User: The target is an ArsR family bacterial regulatory protein from Maritimibacter.

Target sequence: MTAPDNRTLDLFEALGHPLRLRMVEMMAAVDDLACTTLEAELPIAKSTISYHVKILSQAGLIDVRRDGRWFNYRLRRDVLKDQLTDFAASLDQPRAASDARYSPAGAAGKRAG

Starting minibinder: MSERERRSRRLYYAIVRAALLAVILDDEELLRELGRRYRRAARRQGVPPDIRAAADSILDAAAEYLRRRNR

Co-folded model of the target and the binder:
């Protein structure tokens, strides 16, 4: 059971890094993205790619599937859309918009729905 | 910097990322709703005009991009 304190789905922290946004964009363009495609297309070290993939996975934004010794990545479009819909709704709540409830930080410690 | 400006910047980064993600999802309706709600919230909270203008520019660009793609 992986850290619930890290289960706080912090959409905007996970996607605050330009590289992670680009990776999500690449994953959105296909149904399943092979790990070798990320490694071939991004001029950065494999360990750096793995680090950022881990962050996206821990945020619940992607599925990581192991196929033998290779990995395939899939953007969880349903999760992303639900999170954005919740964020949009929070903008009508003056208190919620000022309280950062639209994007709870990991330090908040509160269970996400 | 003031607390109001700090809150305004946090909201700005959130809305920019949300807009980009709506584009990635190819969800024009969600992007439109994000824009309408942001503009309302930004007025209510007194977001400085410079920050509002920057957010509006990004929201408008994102909406135009999706309109082009979806005809």

Every structure and binding effect discussed here is predicted by computation, not measured. What does the first step, L11I+L21F+D27L+Y38F, do?

Reply: The modelled interface deteriorates sharply, and no reliable bound arrangement emerges. In the starting design, binder Leu21 nestles among the target's Leu11, Leu15, Leu80 and Leu84, and binder Asp27 forms a salt bridge with target Lys81. Phenylalanine may crowd that pocket, and leucine cannot keep the bridge, but no single swap can be blamed.

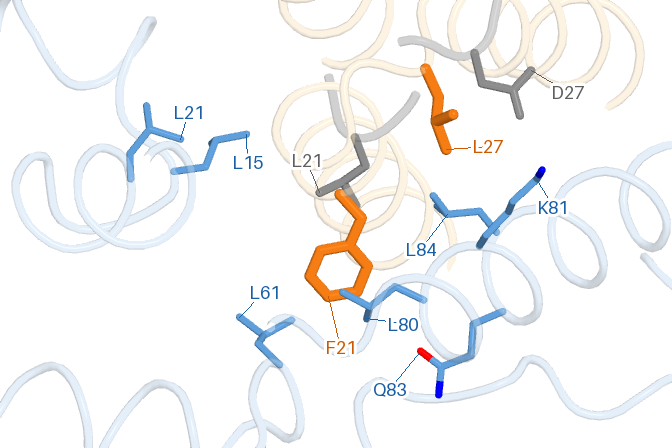
L21F and D27L near target Leu15, Leu80, Lys81 and Leu84, with old side chains gray, new ones orange and target residues blue. Dashes in these pictures mark polar contacts in a single prediction; only those that persist from model to model count as bonds in the text.

User: What about L21A+I24L+L34R+R37E?

Reply: Predicted affinity falls steeply, again without a dependable complex. Alanine would underfill the leucine pocket, arginine puts charge where binder Leu34 meets target Phe87 and Ala88, and glutamate could repel target Asp92, the partner of binder Arg37. These effects can't be separated from each other or from the swap at Ile24, which touches target Val24.

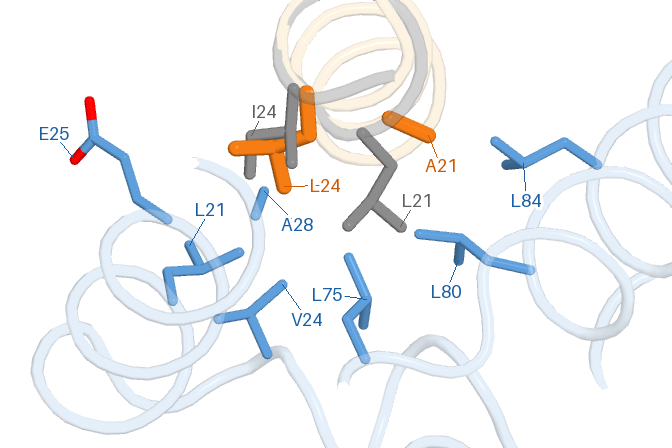
I24L and L21A laid onto the earlier design's pose, near target Val24, Glu25, Leu80 and Leu84.

User: And I15F, in the first helix?

Reply: The modelled interaction gets weaker. Isoleucine grazes target Phe87 and Leu91, while phenylalanine only brushes Phe87, so the extra bulk apparently buys no packing.

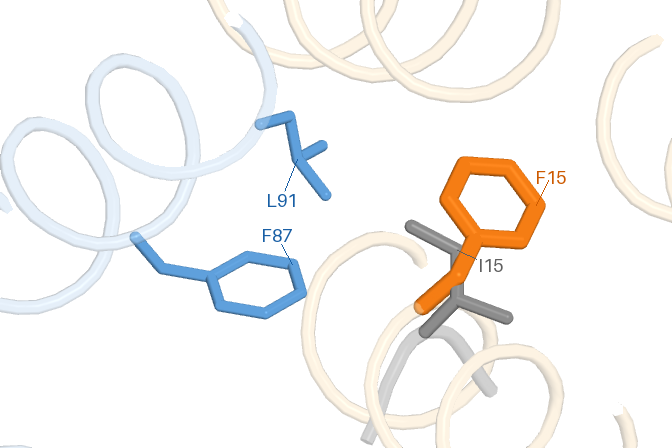
I15F beside target Phe87 and Leu91.

User: How does R37I fare, in the second helix?

Reply: It is predicted to impair binding severely. Arginine lies along target Ala88, Leu91 and Asp92 and pairs with the aspartate's charge. Isoleucine keeps only Ala88, although binder Leu11 settles against Leu91. A purely nonpolar side chain seems ill suited here.

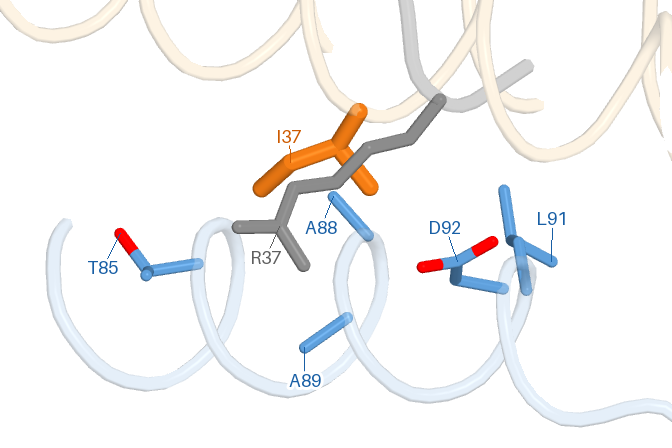
R37I with target Ala88, Leu91 and Asp92.

User: And R37S at the same position?

Reply: Predicted affinity rises, and this becomes the incumbent. Serine gives up the salt bridge but hydrogen-bonds to the backbone of target Ala88 and still touches Ala88 and Leu91. Elsewhere, binder Leu11 gains target Leu91, while binder Leu21 loses target Leu11 and binder Ile24 loses target Val24. The hydroxyl probably supplies a polar anchor that isoleucine lacks.

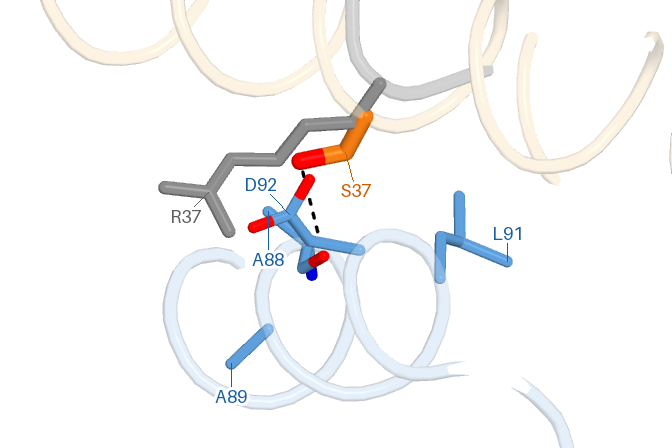
R37S with target Ala88, Leu91 and Asp92.

User: What does I15V do on that background?

Reply: The modelled interaction is essentially unchanged. Valine sits more firmly against target Phe87 than isoleucine does, but no longer grazes Leu91. The incumbent stays.

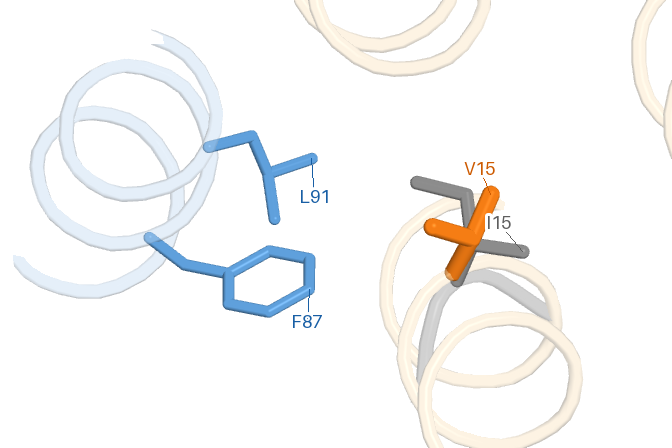
I15V beside target Phe87 and Leu91.

User: What happens with A14K?

Reply: The modelled interface improves, so Lys14 joins Ser37 in the incumbent. Like alanine, lysine contacts target Phe12 and Phe87, and its long hydrocarbon stem may cover those rings better. Binder Arg17 also gains a hydrogen bond to the backbone of target Gly16.

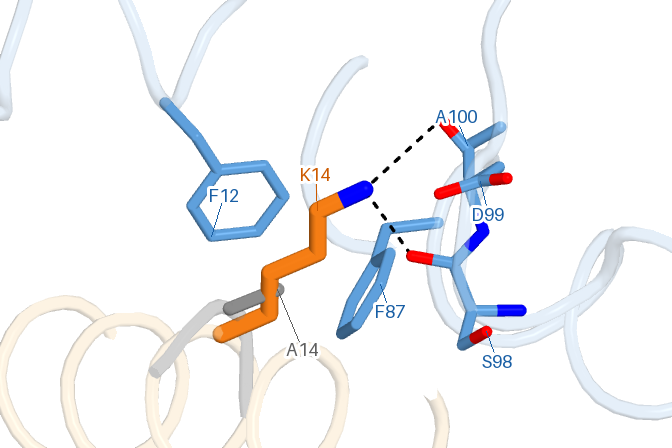
A14K near target Phe12, Phe87 and Asp99.

User: And M1P, at the binder's N-terminus?

Reply: Predicted affinity holds level, and the swap is not kept. Neither residue makes lasting contact with the target.

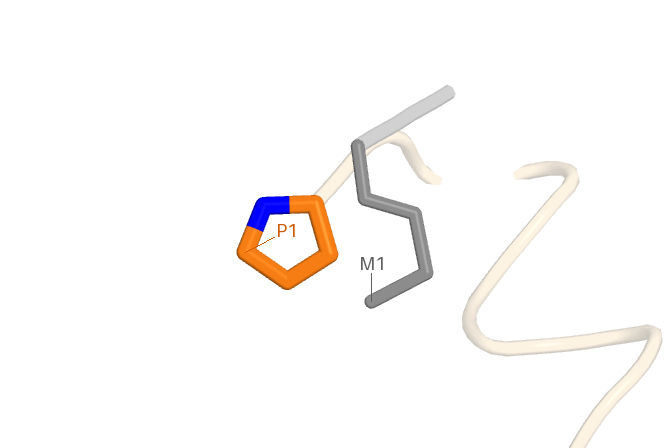
M1P, with no target residue close enough to draw.

User: What about E33L?

Reply: The modelled interface is about as good as before. Glutamate and leucine both rest on target Ala88, suggesting that the charge matters little. Binder Arg17 picks up target Leu21, but the incumbent stands.

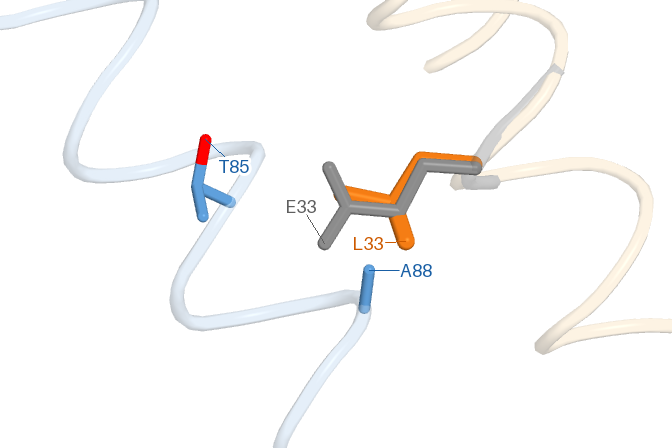
E33L near target Thr85 and Ala88.

User: How does I15V do with Lys14 present?

Reply: Predicted binding again hardly moves, and Ile15 stays. Valine makes firmer contact with target Phe87, while binder Arg17 loses its bond to target Gly16 and binder Glu33 leaves target Ala88.

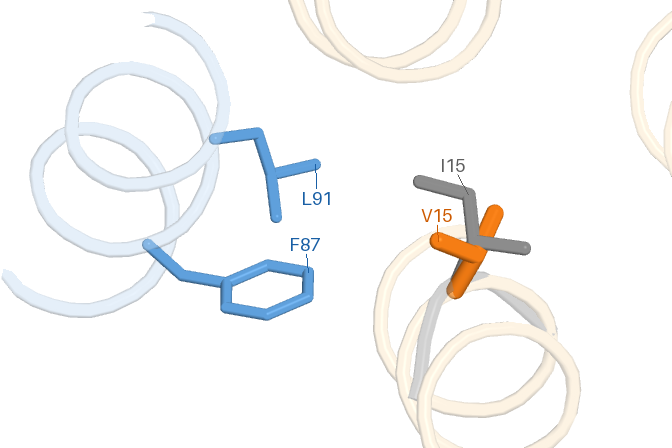
I15V in the Lys14 design, beside target Phe87 and Leu91.

User: And the reversal, S37R?

Reply: The modelled interaction stays about as strong, so serine remains. In this design serine hydrogen-bonds to both the backbone of target Ala88 and Asp92. Arginine replaces those bonds with the Asp92 salt bridge, and binder Glu33 loses Ala88. Serine's earlier advantage seems to depend on the background, with either polar residue serving here.

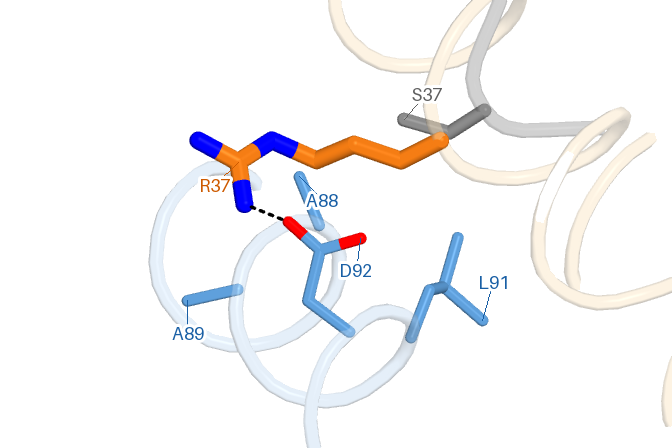
S37R with target Ala88, Leu91 and Asp92.

User: What does Y38M do?

Reply: The modelled interaction gets much weaker. Tyrosine only skims target Leu91, whereas methionine presses against both Phe87 and Leu91. However, binder Leu34 shifts from target Phe87 to Leu84, and the Arg17 bond to target Gly16 and the Glu33 contact with target Ala88 disappear. The aromatic ring may help hold the binder's helices in position.

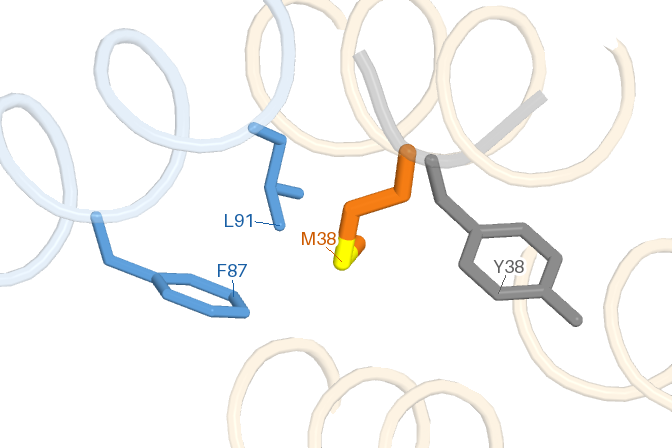
Y38M beside target Phe87 and Leu91.

User: And A18F?

Reply: Predicted affinity drops a long way. Alanine fits against target Phe12 and Phe87, and phenylalanine reaches target Leu11 and Leu84 as well. Binder Ile15 gains Phe87, but binder Glu33 and Leu34 both lose target Ala88. The ring plausibly acts as a wedge, displacing the binder's second helix.

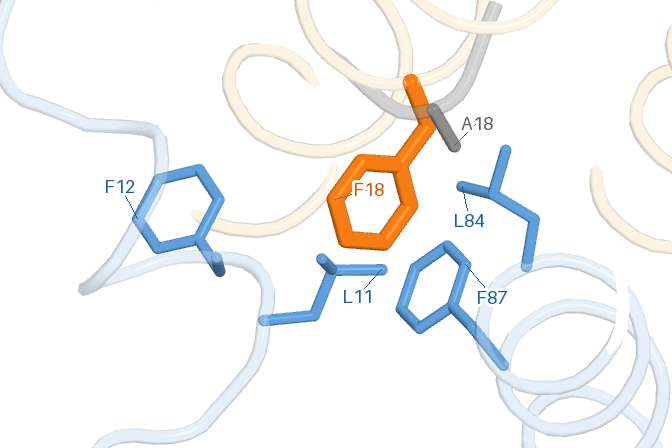
A18F among target Leu11, Phe12, Leu84 and Phe87.

User: How about I15V+R17L+Y38F+A62Y?

Reply: This combination is predicted to improve binding and becomes the incumbent. Leu17 gives up arginine's hydrogen bond to target Gly16 and lies against target Phe12 and Leu21, a nonpolar patch that should suit it. Val15 contacts target Phe87, Phe38 skims target Leu91 as tyrosine did, and position 62, in the third helix, has no stable target contact before or after. I15V alone was neutral, but the gain can't be assigned to any one swap.

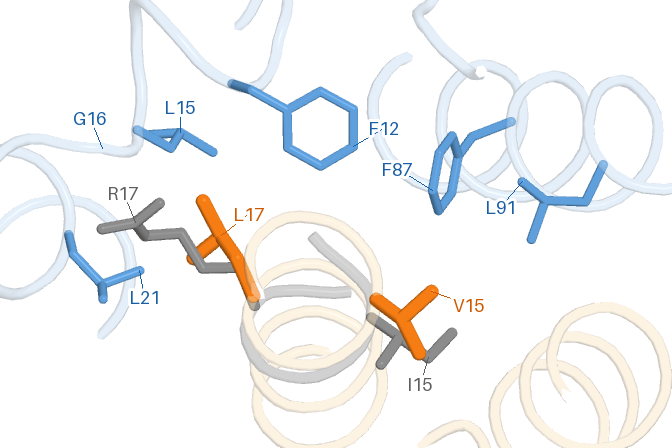
R17L and I15V near target Phe12, Gly16, Leu21 and Phe87.

User: What follows from L17G?

Reply: The modelled interface deteriorates badly, and leucine stays. Glycine loses target Leu21 and scarcely reaches Phe12. Neighboring contacts rearrange, with binder Lys14 leaving target Phe12 and forming a salt bridge with target Asp5. Position 17 appears to need a substantial side chain, and glycine may also loosen the helix.

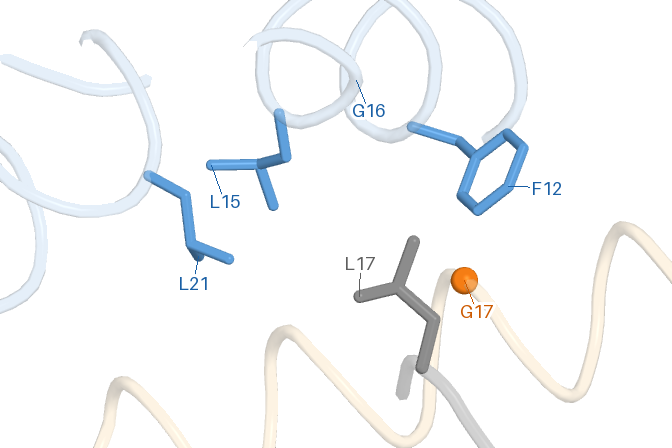
L17G near target Phe12, Leu15, Gly16 and Leu21.

User: And A63G?

Reply: Predicted affinity is much the same, and the swap is left out. This third-helix position makes no persistent target contact with either residue.

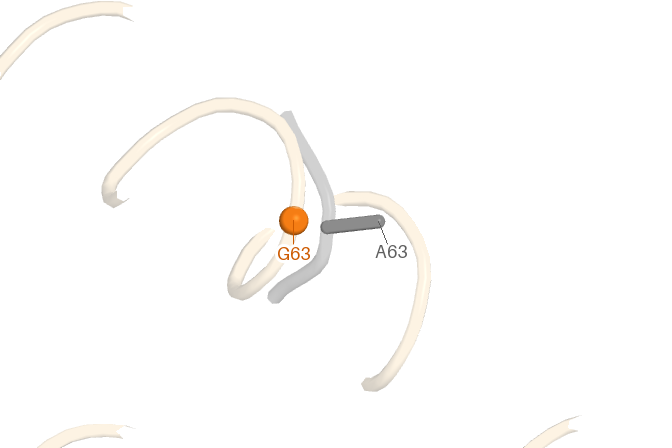
A63G, with no target residue near enough to show.

User: Which design comes out best overall?

Reply: The one carrying A14K+I15V+R17L+R37S+Y38F+A62Y. Its modelled interaction is much stronger than the starting design's, and its interface is predicted with confidence.

Final sequence: MSERERRSRRLYYKVVLAALLAVILDDEELLRELGRSFRRAARRQGVPPDIRAAADSILDAYAEYLRRRNR

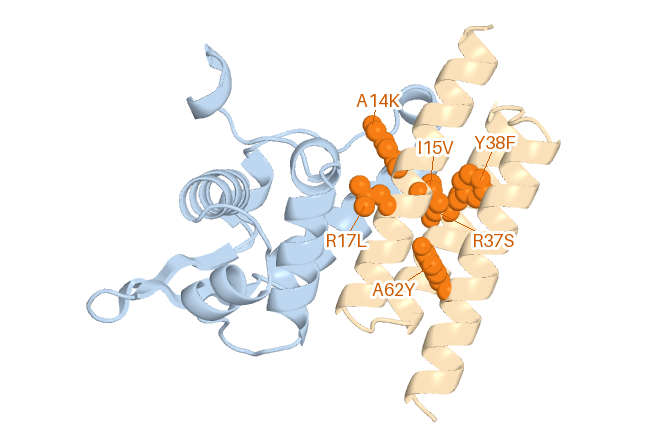
The final complex, with the target pale blue, the binder pale orange and side chains that differ from the start as orange spheres.

User: What does this target want from a binder?

Reply: The predictions favor two helices covering a nonpolar surface, with polar contacts at its edges. On the binder's first helix, they favor lysine at 14 against target Phe12 and Phe87, valine or isoleucine at 15, a sizeable residue such as leucine at 17, and small alanine at 18. Binder Leu21, Leu25, Leu30 and Leu34 cover the patch around target Leu15, Leu80, Leu84 and Phe87, though none was tested alone.

At the edges, binder Asp27 pairs with target Lys81, and binder Arg40 with target Asp92. Position 37 is best polar, with serine or arginine engaging target Ala88 and Asp92, and position 38 seems to prefer an aromatic ring.

The predictions disfavor phenylalanine at 15 or 18, glycine at 17, isoleucine at 37 and methionine at 38. Reaching more of the target is no benefit in itself when established contacts are displaced.